A phenylalanine sits on the surface of the HMA domain of PacS, a probable copper-transporting ATPase from Synechocystis sp., in a short helical turn between two strands. That domain is the target here, and the binder is a helical minibinder of 88 residues.

Target sequence: QTINLQLEGMRCAACASSIERAIAKVPGVQSCQVNFALEQAVVSYHGETTPQILTDAVERAGYHAR

Starting design: PRFYGAAQQLFRSLRTALRREPRVRRRLLAMIEREADRLAREVARARRRLAAGEVPGEDPEELREEIEDSEHLIPNLRRRVAEARRRQ

Backbone model:
């Protein structure tokens, strides 16, 4: 399963890396690639992980995802 | 790593920008250049704090290694962005 998340509150390239790490820690995430210029995350995942769990992880990191 | 990962993000953004149409490419390259310059200043600041022993919550050895890696990588990134902007 693959989802594109729109990201908000990402004001620097380090923010993009932080979001990438936060999503990568979610069980079932196979890959996550955040693009600073596009303000998007492309996440590949499986199992019981849901889009809501992914957006919650971004929110806990201090950013907004939809 | 905070600095190295940020630099990798900017290389990724540069690749994305080079595939875009000229107006969008110019805007993205300008943004990437500003962020690369900011990152260079952050690394320089981190180097000064490390030298002063002002690194609470950090492993000094790990931070030093990341700074050294970033001090190599970031000038390369900045050069490539500048070259890309000159070619537009």
């Amino acid at each position: 399963q693959t989802i594109n998340l729109q990201l908000e509150g990402m004001r620097c390239a380090a923010c993009a890396s932080s979001i990438e790490r936060a999503i990568a820690k979610v069980p079932g995430v196979q890959s996550c690639q955040v693009n600073f210029a596009l303000e998007q995350a492309v996440v590949s995942y499986h199992g019981e992980t849901t889009p809501q769990i992914l957006t919650d992880a971004v929110e806990r990191a201090g950013y907004h995802a939809r | 790593p905070r600095f190295y990962g940020a630099a990798q993000q900017l290389f990724r953004s540069l690749r994305t920008a080079l595939r875009r149409e000229p107006r969008v490419r110019r805007r993205l390259l300008a943004m990437i250049e500003r962020e690369a310059d900011r990152l260079a200043r952050e690394v320089a600041r981190a180097r000064r704090r490390l030298a002063a022993g002002e690194v609470p919550g950090e492993d000094p050895e790990e931070l030093r290694e990341e700074i050294e890696d970033s001090e190599h990588l970031i000038p390369n990134l900045r050069r490539r962005v500048a070259e890309a902007r000159r070619r537009q």

All the structures and effects below are computed predictions, so real binding may differ.

The first variant is R12F, in helix 1 of the binder, and its predicted affinity probably sinks below that of the starting design. The mutation trades a flexible, positively charged side chain for an aromatic ring. Neither version can be placed reliably on the target, so there are no contacts to explain the drop. The starting design remains the best design so far.

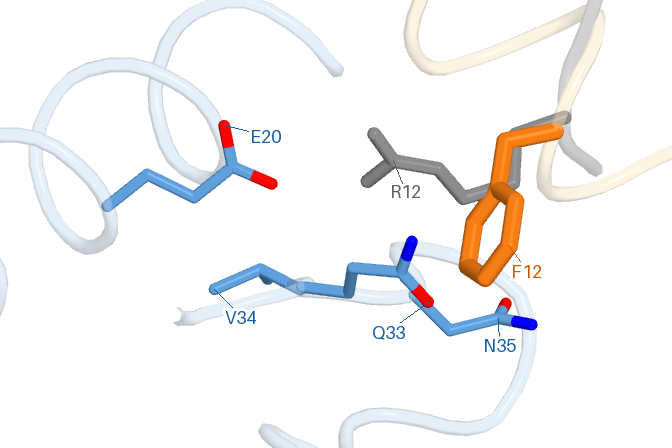
R12F in the binder, with the old side chain in gray, the new one in orange and target residues E20, Q33, V34 and N35 in blue. Dashes in these pictures mark polar contacts in a single prediction; the discussion ignores those that don't recur across predictions.

At the same position, R12K is expected to destabilize the complex with the target. Lysine keeps the positive charge but lacks arginine's flat guanidinium group and some of its hydrogen-bonding capacity. That suggests charge alone is not what R12 supplies, though the binding geometry is too uncertain to say more. The arginine stays.

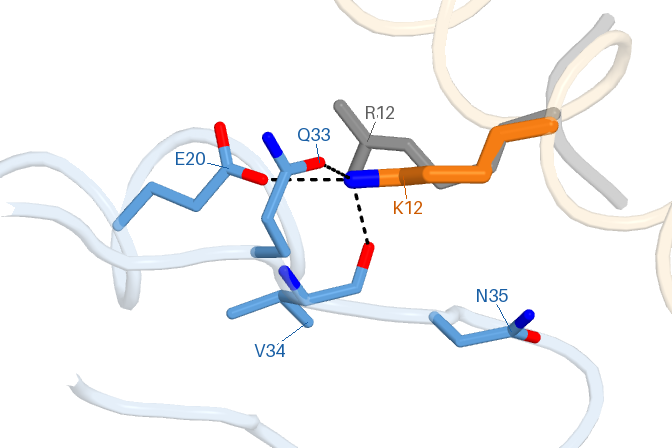
Binder mutation R12K, shown with target residues E20, Q33, V34 and N35.

For R12V/L28V, the model expects binding to fall. The variant puts a short, beta-branched side chain into each of binder helices 1 and 2. Valine generally suits a helix less well than arginine or leucine, which may be part of the cost, but this variant cannot separate the two mutations and offers no trustworthy contacts. Both are dropped.

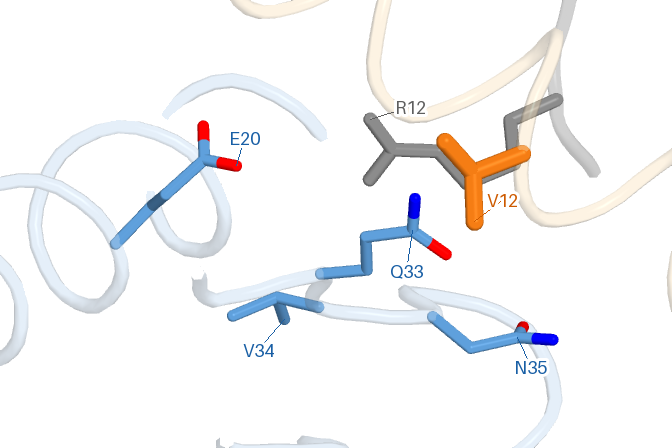
The R12V mutation of this pair, with E20, Q33, V34 and N35 of the target.

Introducing S13L/R20L into the binder lowers its predicted affinity for the target. A small hydroxyl side chain in helix 1 and a charged one in the following loop both become leucine, whose side chain cannot form hydrogen bonds. The added hydrophobic surface does not settle the binder into a dependable position, and the loss cannot be assigned to either mutation. Neither is kept.

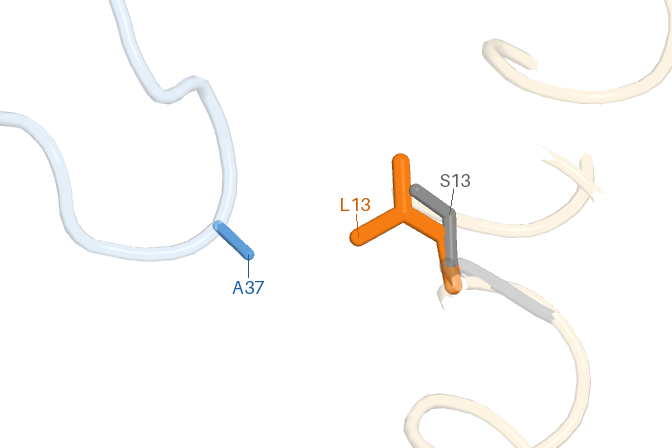
S13L beside target A37, with the old binder laid onto the new pose.

With A6F/E35Y, the binder likely ranks below the best design so far in modelled binding. Large aromatic rings replace a methyl group in helix 1 and a carboxylate in helix 2. Crowding and the lost negative charge are both possible reasons, but with the docking unresolved neither can be checked. The pair is set aside.

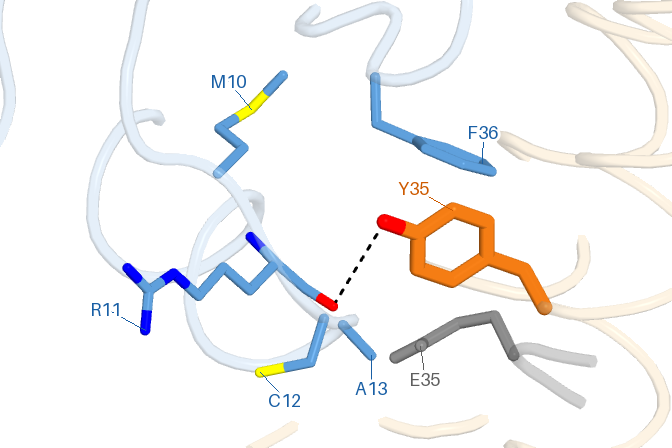
E35Y in the binder, with target residues M10, R11, C12, A13 and F36.

The R38L variant's computed affinity probably slips below that of the best design so far. This mutation removes a positive charge from binder helix 2 and leaves a nonpolar side chain in its place. The complex is poorly defined both before and after, so the cause is open, and R38 is retained.

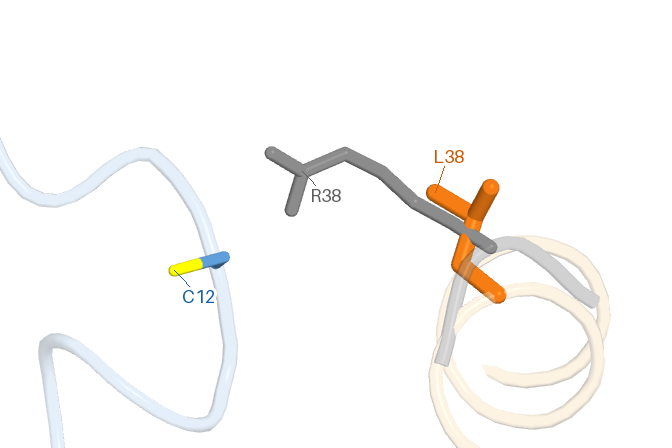
Binder mutation R38L, drawn with target C12.

The pair R12N/T16R leaves the predicted stability of the complex about unchanged. In effect it moves an arginine one turn along binder helix 1 and leaves a neutral amide at position 12. The mutations might offset each other or might each matter little, and there is no reliable interface to judge by. The starting design is still the one to beat.

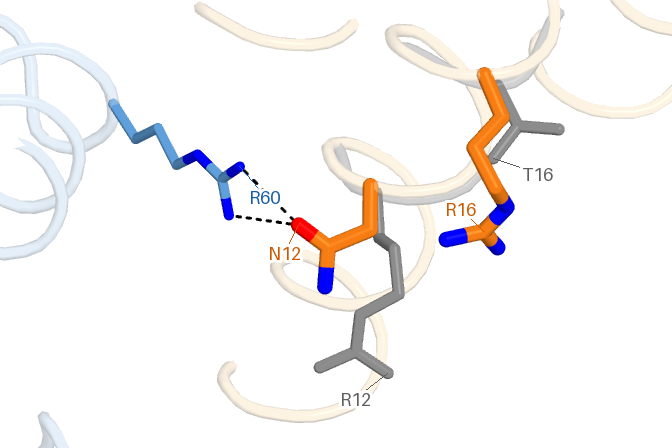
R12N/T16R with target R60, the old binder superimposed on the new pose.

For R12V on its own, the model expects binding to weaken. So the valine at binder position 12 is unfavorable even without the L28V that accompanied it earlier. Once more the placement on the target is too doubtful to supply a reason, and the mutation is not carried forward.

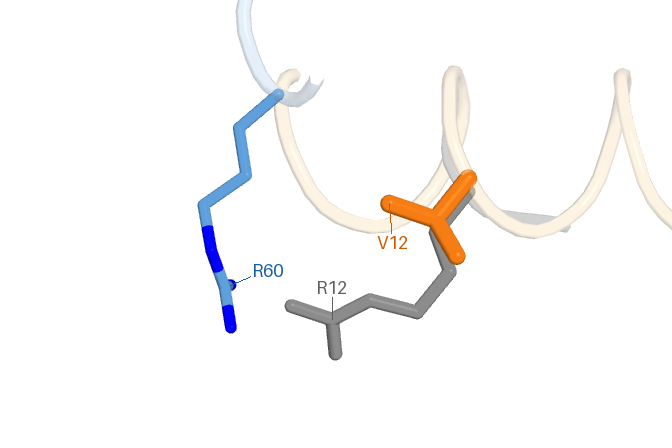
R12V with target R60, the old binder overlaid on the new pose.

Introducing M31I into binder helix 2 raises the predicted affinity for the target. Where the M31 design has no dependable placement, this one docks in a defined way, with I31 resting against target F36, the phenylalanine in the helical turn. Isoleucine is shorter and less flexible than methionine, so it plausibly gives the ring a firmer hydrophobic surface to sit on. M31I is kept, and this becomes the best design so far.

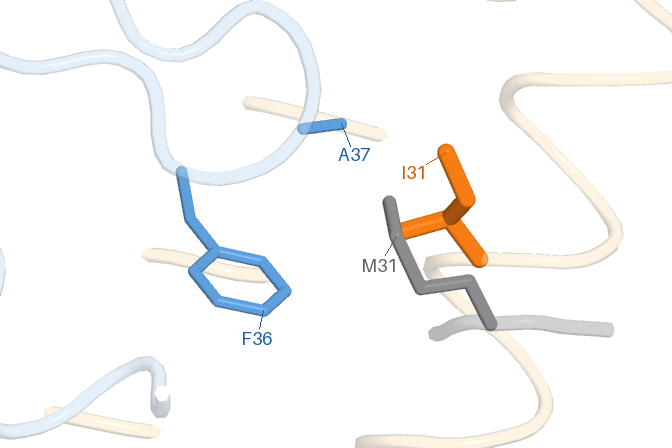
M31I in the binder, next to target F36 and A37.

With R12F/L28A added, the binder likely ranks far above the best design so far in predicted binding. Before the change, binder R12 forms a salt bridge with target E20, lies against target Q33 and hydrogen bonds to the backbone of target V34. F12 gives up the polar interactions and lies across target Q33 and N35, whose flat amide groups on the strand can make a reasonable bed for a ring. In helix 2, binder L28 touches target A37 and L38, while the smaller A28 touches only A37.

The interface also shifts elsewhere. Binder Q9 now meets target A13 and F36, binder R27 gains a salt bridge with target E39, and binder T16 loses its contact with target L38. One reading is that less bulk at position 28 lets both helices settle around the target's turn, in a position that suits the ring. Since R12F alone is unfavorable in the starting design, its value seems to depend on L28A, M31I or both. The credit here goes to the pair, and both mutations are carried forward.

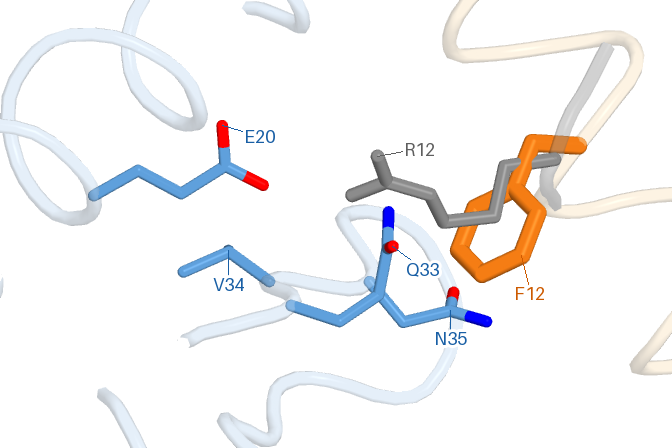
The R12F mutation of this pair, with target E20, Q33, V34 and N35.

The L18E variant's predicted affinity probably stays level with the best design so far. Position 18 lies in binder helix 1, and neither leucine nor glutamate makes a lasting contact with the target there, which may be why such a large change in chemistry matters so little. Binder R20 picks up a contact with target L38, with no net benefit. L18 stays.

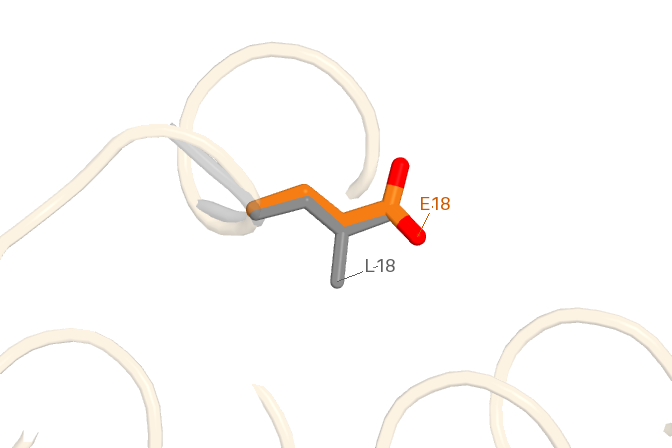
L18E in the binder, with no target residue close enough to be drawn.

R2A, in the loop at the binder's N terminus, is expected to stabilize the complex slightly. R2 has no persistent partner on the target, and A2 only grazes target A14. So faint a contact explains little, although shedding a long, charged side chain that has no partner could help a bit. The mutation joins the best design so far.

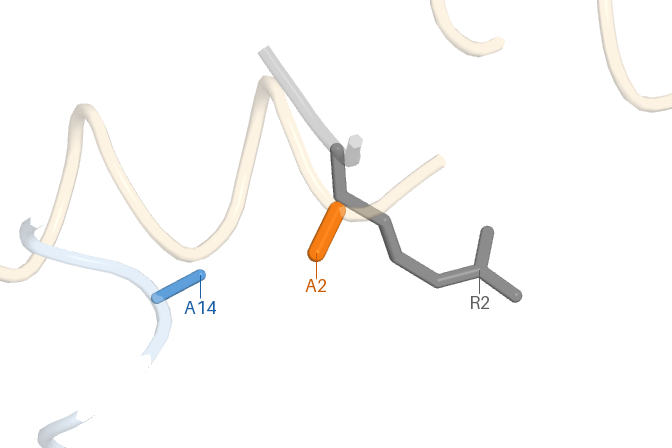
Binder mutation R2A, shown with target A14.

For F12R, which restores the original residue at that position, the model expects binding to fall. The arginine recovers its salt bridge with target E20, and binder T16 touches target L38 again. However, the ring's packing against target Q33 and N35 is gone, and binder S13 loses its contact with target A37. This variant isolates position 12 and shows that phenylalanine is favored in the present background, apparently because covering the strand is worth more than an ion pair. F12 is retained.

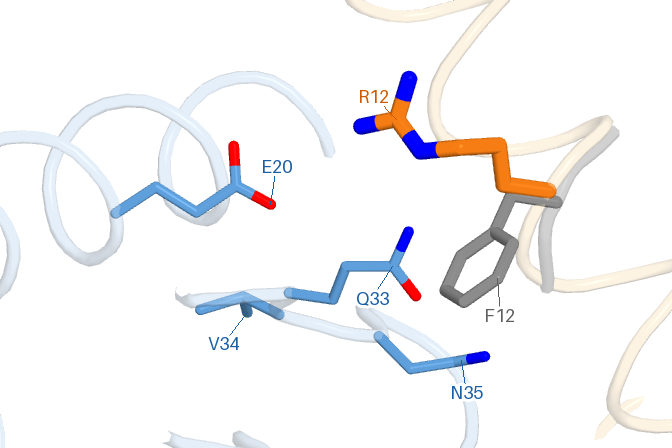
F12R in the binder, with target residues E20, Q33, V34 and N35.

Introducing F12S into the binder sharply lowers its modelled affinity. Serine only brushes target Q33 and N35, where the ring makes solid contact. As with arginine, binder T16 gains target L38 while binder S13 loses its packing against target A37. The likely reason for the larger loss is that serine offers neither the ring's surface nor a salt bridge in partial compensation. The mutation is rejected.

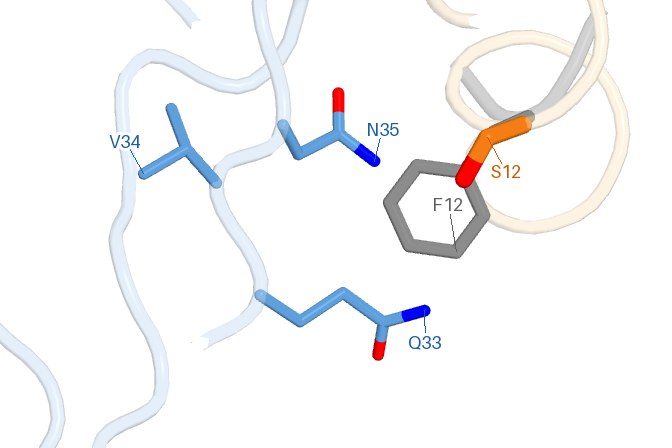
F12S in the binder, with target Q33, V34 and N35.

The best design overall is R2A/R12F/L28A/M31I. It ranks far above the starting design in predicted binding, and its interface is modelled with moderate confidence.

Final design: PAFYGAAQQLFFSLRTALRREPRVRRRALAIIEREADRLAREVARARRRLAAGEVPGEDPEELREEIEDSEHLIPNLRRRVAEARRRQ

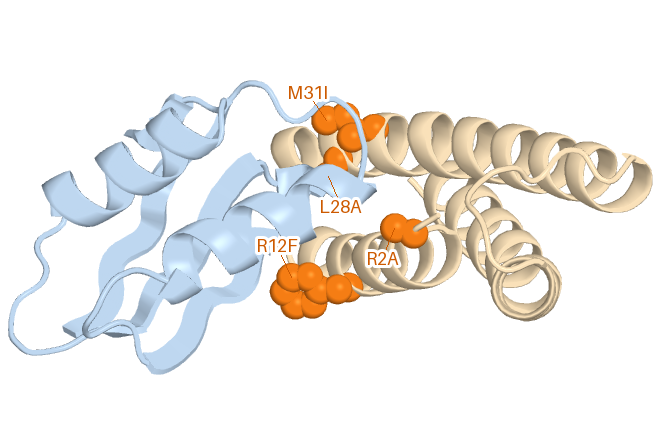
The whole final complex, with the target in pale blue, the binder in pale orange and the side chains that differ from the start as orange spheres.

For this target, the predictions favor two helices fitted closely around its F36 and A37. On binder helix 2, that means a compact hydrophobic isoleucine at 31 against both residues, with I32 and a small A28 against target A37, although the alanine is only tested as part of a pair. On binder helix 1, it means an aromatic ring at 12 over target Q33 and N35, a preference seen only with I31 and A28 in place.

The other positions are read mainly from the final model. Binder A6, Q9, L10 and E35 gather around target A13, and all but A6 also touch target F36. Polar side chains fix the register: binder Q9 hydrogen bonds to the backbone of target V34 and F36, binder S13 to that of target F36 and A37, and binder E35 to that of target A13. Binder S13 and T16 also hydrogen bond to target N35. At the edge, binder R20 rests on target L38 and the positive binder R27 pairs with target E39.

The predictions argue against replacing the ring at binder position 12 with arginine, and strongly against serine. In the starting background they also disfavor phenylalanine, lysine or valine at 12, as well as R38L and the pairs S13L/R20L and A6F/E35Y. Hydrophobic bulk is favored where it fits the target's turn and the adjoining strand, with the polar residues around it left in place.